Scientist: The target is a MORN repeat protein from Nocardiopsis: MRRVREEEVEYPDDTYTLLDGDLFTGEVVEYEDGVAVELTTYHEGIAEGPRLSWNEDGQLISQGYMGRLIGAVGPWHEWDRDGNLIREIVFDEAGNIRLIREWDAHGNFSGEEKRKPYRIPRSVRTGDRGPLRWR

The starting binder is a nanobody, numbered sequentially along its chain: EVQLVESGGGLVQPGGSLTLSCAASGSTRGILQTAWYRQAPGKKRELVAGINIYGNTLYMDSVKGRFTISRDNAKNSVYLQMNSLRAEDTAVYYCAAEGFSPLFTEYWGQGTLVTVSS

In silico complex, binder last:
């Protein structure tokens, strides 16, 4: 999979990522002072696949998965600087937050929130007219 | 950092219309979706409508067909067109945005009051 630096790509609108005018497939990495701080996976110009973030010391602080044309899907995890898991956010397949869990710096569970889904899946076709009399 | 500013709230008669605006500023490229929530006195805050950066929309059942959410990318703004307003739509309306930069973050506006009164 091709890996490029964030400054090599273009974002002509909010939706698409281009490399040399073409829809990009691969990993885009942002660096700060020679240290990778964010990796985003793209398929044909749209974020899809792993997304990771690191602090300036190279420690993983966030990890999750992007669904194509959805946003975050599945479990996402966040860690503090000492490597303790501090937050888990579980997204369903339509990108709804369904569960937020938190832990303190000692690993003790500190809270949980459940949410109802409100998003309609991207795959629901609103313009599909069924069998047509071609008019 | 993202900042959200709502506007457009006010007093309106039942059956009337209002347009709420949510202007985003700062590091807005990381926003994945924007939504309107509302909170009536004595009630929990509830999701009203949402739109993601790909244009997919959703609405709570009680506002479907009456409210329309839309985006203007050039102005970094999200709008809520509210038609056929009812007394039960009276609430403080909040704009909220969700994104990752570098951690998952929910950004909230200060709210704008909508009062529907006969």
């Amino acid at each position: 999979m091709r890996r490029v630096r964030e400054e090599e790509v273009e974002y002509p609108d909010d939706t698409y990522t281009l490399l040399d005018g073409d829809l990009f497939t691969g990993e885009v990495v942002e660096y700060e002072d020679g240290v990778a701080v964010e990796l985003t996976t793209y398929h044909e110009g749209i974020a899809e696949g792993p997304r990771l973030s690191w602090n300036e010391d190279g420690q993983l602080i966030s990890q999750g998965y992007m669904g194509r044309l959805i946003g975050a899907v599945g479990p996402w995890h966040e860690w503090d600087r000492d490597g303790n898991l501090i937050r888990e956010i579980v997204f369903d397949e339509a990108g709804n937050i369904r569960l937020i869990r938190e832990w303190d710096a000692h690993g003790n569970f500190s809270g949980e929130e459940k949410r109802k889904p409100y998003r309609i899946p991207r795959s629901v076709r609103t313009g599909d007219r069924g069998p047509l009399r071609w008019r | 950092e993202v900042q959200l500013v709502e506007s457009g709230g006010g007093l309106v008669q039942p059956g009337g219309s209002l347009t709420l605006s949510c202007a985003a500023s700062g590091s807005t490229r990381g926003i994945l979706q924007t939504a309107w929530y509302r909170q009536a006195p004595g009630k929990k805050r509830e999701l009203v409508a949402g739109i993601n950066i790909y244009g997919n929309t959703l609405y709570m059942d009680s506002v479907k067909g009456r409210f329309t959410i839309s985006r203007d990318n050039a102005k970094n703004s999200v709008y809520l067109q509210m038609n056929s307003l009812r007394a039960e739509d009276t609430a403080v309306y909040y704009c909220a945005a969700e994104g990752f930069s570098p951690l998952f973050t929910e950004y909230w506006g200060q709210g704008t009051l909508v009062t529907v009164s006969s």

All structures and outcomes here are predictions, with no binding measurements behind them.

Does T57A/E98R weaken the binder's hold on the target?

Colleague: Binder Thr57 has no steady contact, and Glu98 grazes target Ile97 and Arg115. Yes, the predicted hold is greatly reduced, so the starting design remains the parent, our best so far. No reliable binding arrangement emerges. Repulsion between binder Arg98 and target Arg115 is one possible cause.

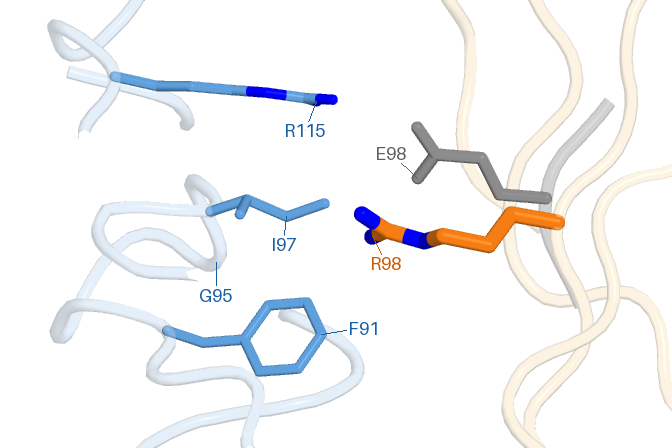
E98R near target Ile97 and Arg115, with the old side chain gray, the new one orange and target residues blue. Dashes in these pictures mark polar contacts in a single prediction; a bond that most other predictions lack is treated as absent in the text.

Scientist: What is the expected effect of L58N/P102G?

Colleague: Binder Leu58, in the CDR2 loop, rests against target Tyr118 and Arg119, and Pro102, in CDR3, against target Ile61. The pair is expected to enhance binding, and this variant becomes the parent. Asn58 keeps the same partners, while Gly102 skims target Ser53, Ile61 and Ser62. Glycine may let the loop settle more comfortably, though either swap could be responsible.

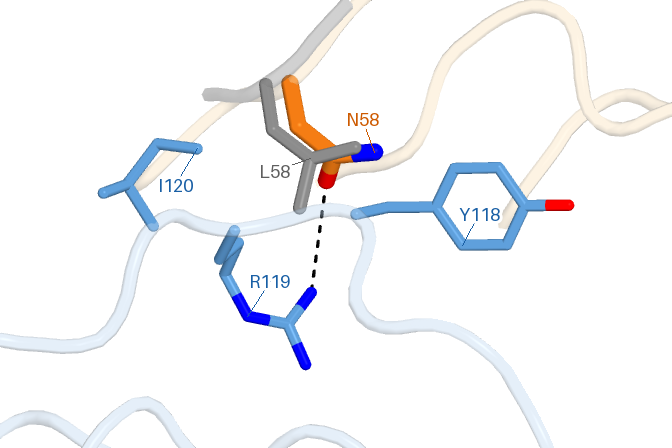
L58N beside target Tyr118, Arg119 and Ile120.

Scientist: Characterise the effect of G99K/L103K.

Colleague: In CDR3, Gly99 has no stable partner, and Leu103 lies against target Ile61 and Glu78. Favourable: predicted binding improves, and both swaps are kept. Lys99 finds no partner and Lys103 only brushes target Glu78, so their contacts explain little. The binder shifts, however, and its Gln33 trades a hydrogen bond to target Arg119 for one to Asn96, while its framework Tyr37 bonds to target Arg115.

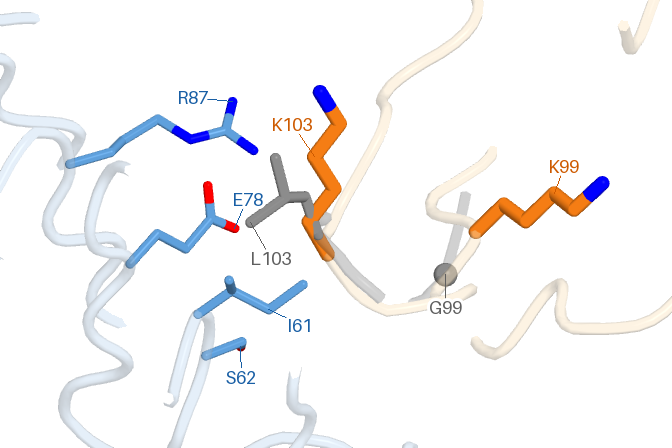
L103K and G99K with target Ile61, Glu78 and Arg87.

Scientist: Would Q33K/N56R be a gain or a loss?

Colleague: Binder Gln33, in CDR1, hydrogen-bonds to target Asn96, and Asn56, in CDR2, to the backbone of target Leu69. Neither one, by prediction, so the parent stays. Lys33 keeps its partner and adds a bond to the backbone of target Gly95, while Arg56 replaces its bond with packing. These changes may offset each other.

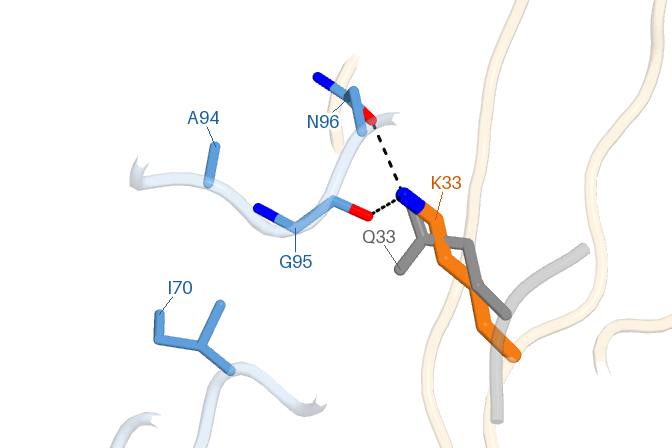
Q33K near target Gly95 and Asn96.

Scientist: Does N52F/F100Y loosen the hold?

Colleague: Binder Asn52 hydrogen-bonds to the target backbone at Leu69 and Ile70, and Phe100 sits against target Arg51, Ser62 and Trp76. Yes, the modelled hold is reduced, and the variant is dropped. Phe52 merely leans on target Ile70, and Tyr100 keeps target Arg51 and Trp76. Phenylalanine's side chain cannot replace asparagine's hydrogen bonds, which is a plausible cost.

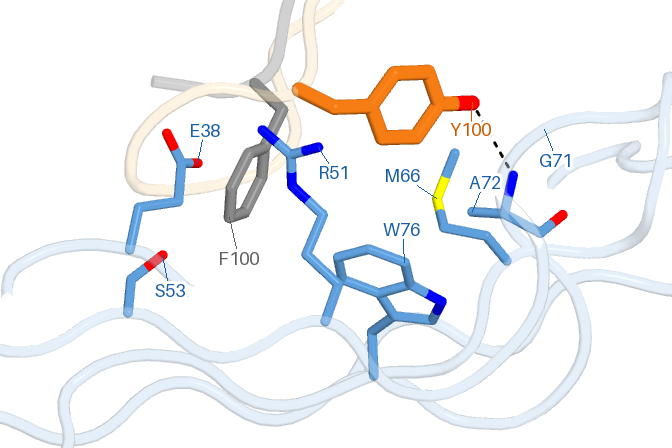
F100Y among target Arg51, Ser53 and Trp76.

Scientist: What should R29Y/Y54F do to binding?

Colleague: Binder Arg29 has no lasting contact, while Tyr54 nestles among target Thr15, Ile46, Leu69 and Ile70. They are expected to diminish binding greatly, so neither is kept. The binder docks differently, with Tyr29 on target Trp134 and Arg135, and Phe54 making only glancing contacts. Either the new ring or the missing hydroxyl might drive that rearrangement.

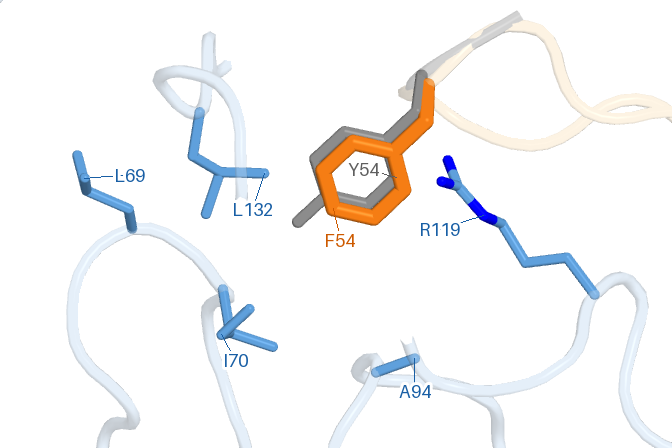
Y54F near target Leu69, Ile70 and Arg119, with the old binder laid onto the new pose.

Scientist: How would you characterise L32K/N56Y?

Colleague: Binder Leu32 just reaches target Met66, and Asn56 bonds to the backbone of target Leu69. Unfavourable: predicted binding suffers badly, and the parent stands. Lys32 puts a positive charge near target Arg51, while Tyr56 lies on target Leu69 without the bond. Repulsion and the lost hydrogen bond may both contribute.

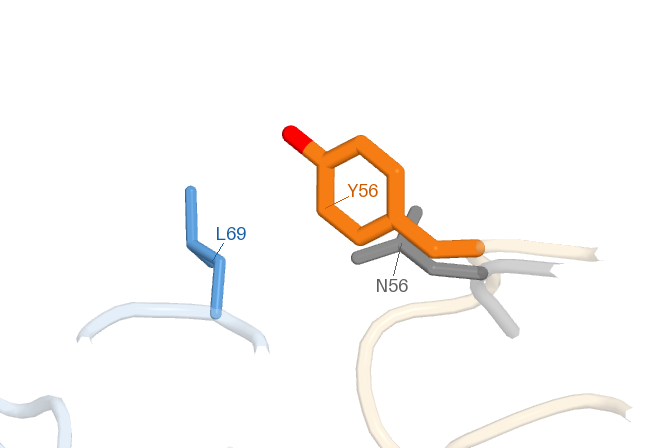
N56Y beside target Leu69.

Scientist: Is L32F/F104L a gain or a loss?

Colleague: Binder Leu32 brushes target Met66. Phe104, in CDR3, covers a hydrophobic patch of target Ala72, Trp76, Ile89 and Phe91, and its backbone bonds to target Glu78 and Arg87. A large predicted loss, so the parent stays. The binder sits differently, with Phe32 on target Ile97 and Leu104 on target Ile89 and Ile97. Leucine probably fills the patch less well than a broad ring.

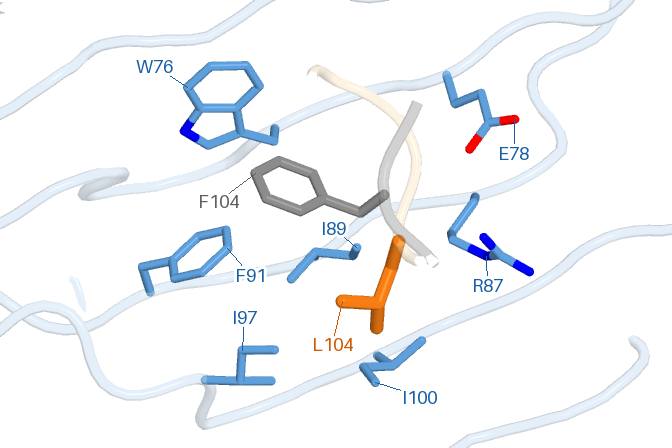
F104L with target Trp76, Ile89, Phe91 and Ile97.

Scientist: Does F100H/F104W reduce the hold?

Colleague: Binder Phe100 meets target Arg51, Ser62 and Trp76, and Phe104 occupies that hydrophobic patch. No, the computed hold is about the same, and the parent is retained. His100 hydrogen-bonds to target Arg51 and Ser62, while Trp104 preserves phenylalanine's contacts. This suggests that position 100 accepts a polar ring and 104 a larger one.

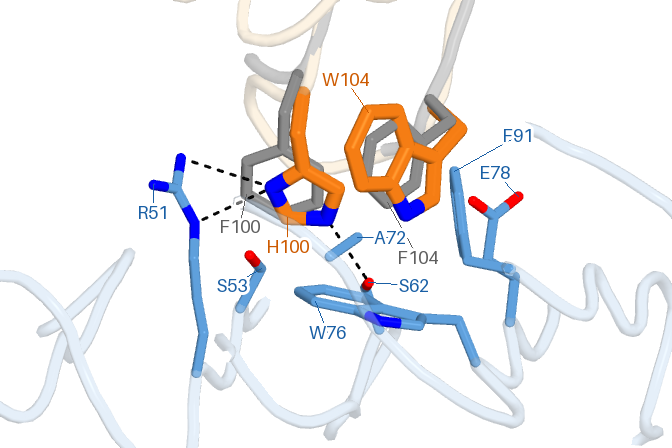
F104W and F100H among target Arg51, Ser62, Trp76 and Phe91.

Scientist: What effect is expected from G102L/K103S/F104Y?

Colleague: Binder Gly102 bonds through its backbone to target Ser53, Lys103 grazes target Glu78, and Phe104 covers the patch. Binding is expected to diminish sharply, so these swaps are discarded. The binder shifts, Leu102 and Ser103 make only faint contacts, and Tyr104 leaves target Ala72 and Trp76. Bulk at 102 or a hydroxyl in hydrophobic surroundings could displace the loop.

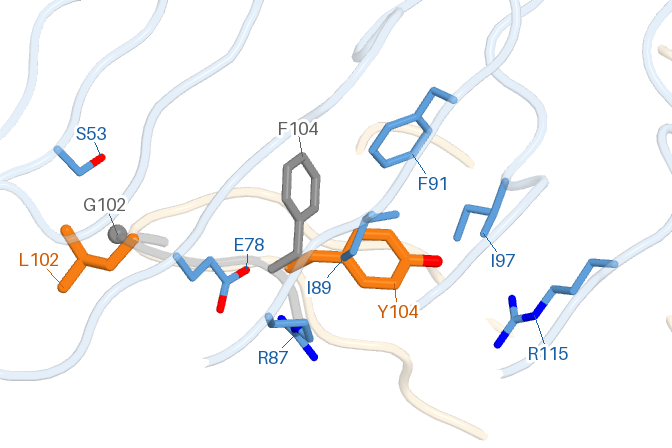
F104Y and G102L with target Ser53, Ile89 and Phe91.

Scientist: Characterise N58E/E98L/K103L.

Colleague: Binder Asn58 now rests on target Ala94 and bonds to Asn96. Binder Glu98 skims target Phe91, Gly95 and Ile97, and Lys103 skims target Glu78. Neutral: predicted binding is essentially unaltered, and the parent stays. Leu98 presses on target Phe91, and Leu103 on target Ile61 and Glu78. Glu58 keeps the hydrogen bond but approaches target Asp92, so repulsion may cancel the added packing.

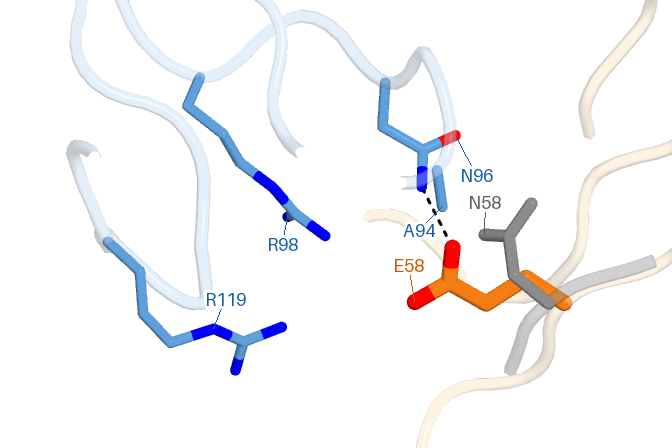
N58E near target Ala94 and Asn96.

Scientist: Would I53Q/F100Y/K103R bring a gain or a loss?

Colleague: Binder Ile53 lacks a steady partner, Phe100 meets target Arg51, Ser62 and Trp76, and Lys103 brushes target Glu78. A predicted gain, making this the new parent. Tyr100 keeps that packing and adds hydrogen bonds to target Ser53 and Ser62. Arg103 lies along target Ile61 and Glu78 and bonds to the backbone of Trp79, while Gln53 just reaches target Met66. The added bonds probably help, but F100Y also appeared in a losing variant with N52F, so it cannot take the credit alone.

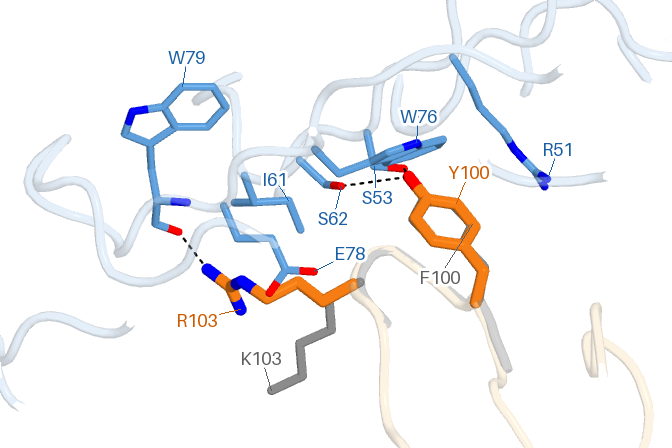
F100Y and K103R with target Ser53, Ser62, Glu78 and Trp79.

Scientist: Does L32Y/Q33M weaken the hold?

Colleague: Binder Leu32 lightly contacts target Met66 and Ala72, and Gln33 bonds to target Asn96. Yes, the predicted hold is much weaker, and the parent remains. Tyr32 settles on target Met66 and Met33 on target Arg119, as the binder shifts and its Tyr37 leaves target Arg115. Losing glutamine's bond may release an anchor.

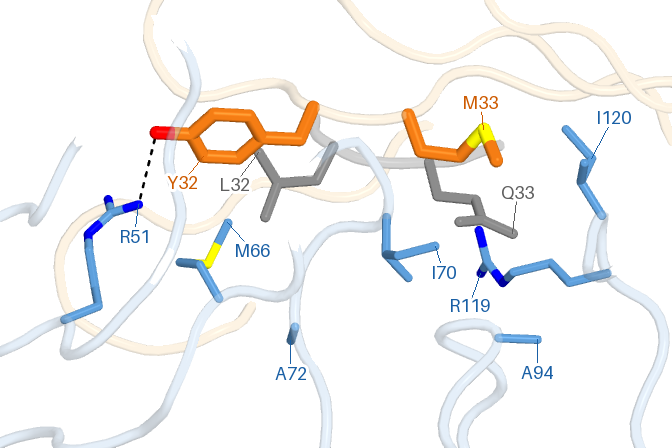
L32Y and Q33M near target Met66 and Arg119.

Scientist: What is the expected effect of Y54V/G102L/E106W?

Colleague: Binder Tyr54 rests on target Ile46 and Leu69, Gly102 skims target Ser53, Ile61 and Ser62, and Glu106 forms a salt bridge with target Arg115. Binding is expected to diminish greatly, so nothing carries forward. In a shifted pose, Val54 retains only target Leu69, Leu102 meets target Val37 and Ser53, and Trp106 meets target Ile89. The new packing apparently cannot repay the lost ring and charge pair.

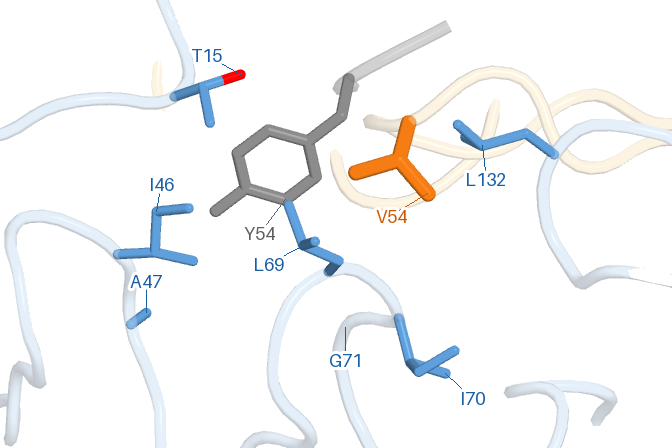
Y54V with target Ile46 and Leu69.

Scientist: Characterise the effect of G50L/R103E/F104L.

Colleague: Binder Gly50 grazes target Asn96, Arg103 engages target Ile61, Glu78 and Trp79, and Phe104 fills the hydrophobic patch. Unfavourable: modelled binding suffers severely, and the variant is rejected. With no dependable pose, there are no contacts to explain it. Crowding at 50, repulsion from target Glu78 and the missing ring are all candidates.

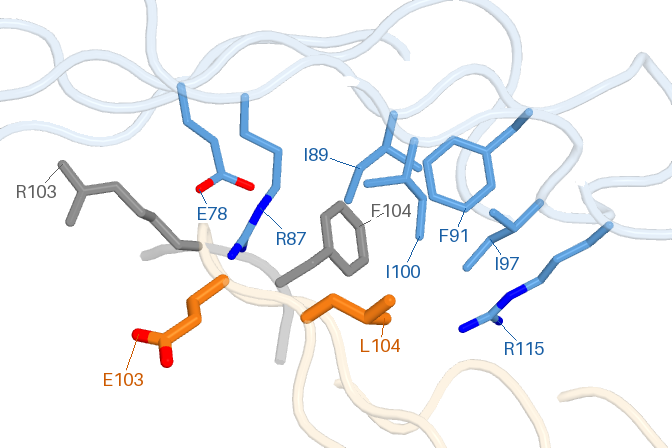
F104L and R103E with target Glu78, Arg87 and Phe91.

Scientist: Is N52W/E98R/E106D a gain or a loss?

Colleague: Binder Asn52 bonds to the target backbone at Leu69 and Ile70, Glu98 lies on target Phe91 and Ile97, and Glu106 pairs with target Arg115. A large computed loss, leaving the parent in place. The binder shifts, and Trp52 contacts target Ile70 without the bonds. The shorter Asp106 loses the salt bridge, while Arg98 sits near target Arg115, probably replacing attraction with repulsion.

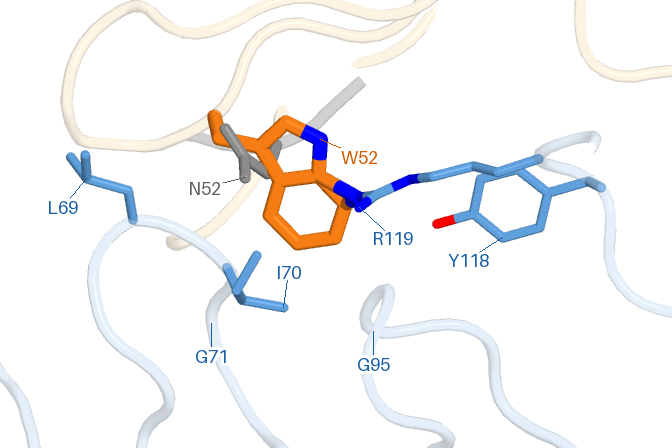
N52W beside target Leu69 and Ile70.

Scientist: Does G102H/F104H/T105E reduce the hold?

Colleague: Binder Gly102 brushes target Ser53, Ile61 and Ser62, Phe104 covers the patch, and Thr105 grazes target Arg87. Yes, the predicted hold is reduced, so the parent stays. His102 fits against target Ser53 and Ile61, and Glu105 finds no partner. His104 keeps its backbone bonds but packs only against target Ile89, suggesting that a smaller, polar ring suits the patch poorly.

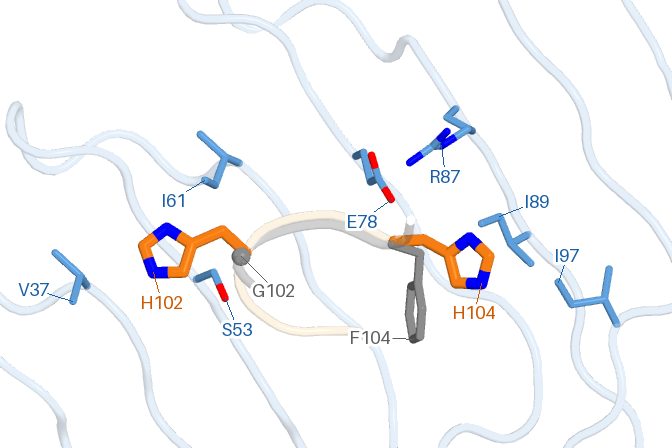
F104H and G102H with target Ser53, Ile61 and Ile89.

Scientist: Which design is best overall?

Colleague: The one carrying I53Q/L58N/G99K/F100Y/P102G/L103R relative to the start. It is predicted to bind far better, with a confidently modelled interface: EVQLVESGGGLVQPGGSLTLSCAASGSTRGILQTAWYRQAPGKKRELVAGINQYGNTNYMDSVKGRFTISRDNAKNSVYLQMNSLRAEDTAVYYCAAEKYSGRFTEYWGQGTLVTVSS

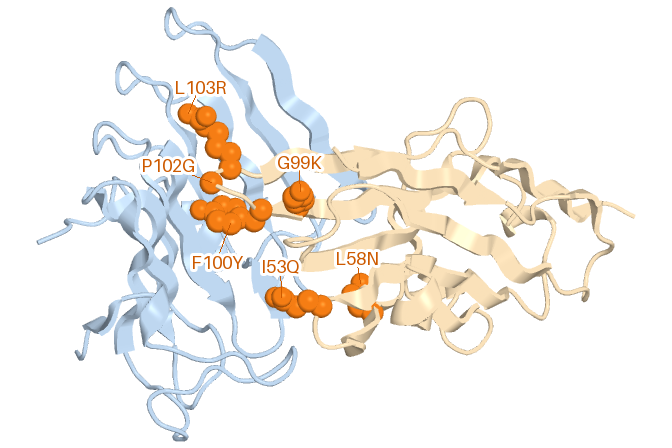
The final complex, with the target pale blue, the binder pale orange and side chains that differ from the start as orange spheres.

Scientist: What does this target want from a binder?

Colleague: The swaps came in groups, so individual preferences are inferred. In CDR3, the predictions favour a large hydrophobic ring at 104, phenylalanine or perhaps tryptophan, over target Ala72, Trp76, Ile89 and Phe91. They also favour a ring that can hydrogen-bond at 100, glycine at 102, arginine at 103 alongside target Glu78, and glutamate at 106 to reach target Arg115.

Elsewhere they favour polar anchors: binder Asn52 and Asn56 on the target backbone around Leu69, binder Gln33 and Asn58 on target Asn96, and binder Tyr37 on target Arg115. Binder Tyr54 adds packing against target Ile46 and Leu69. They disfavour positive charge at 32 or 98 near the target's arginines, bulky rings at 52, leucine at 102, and leucine, histidine or tyrosine at 104.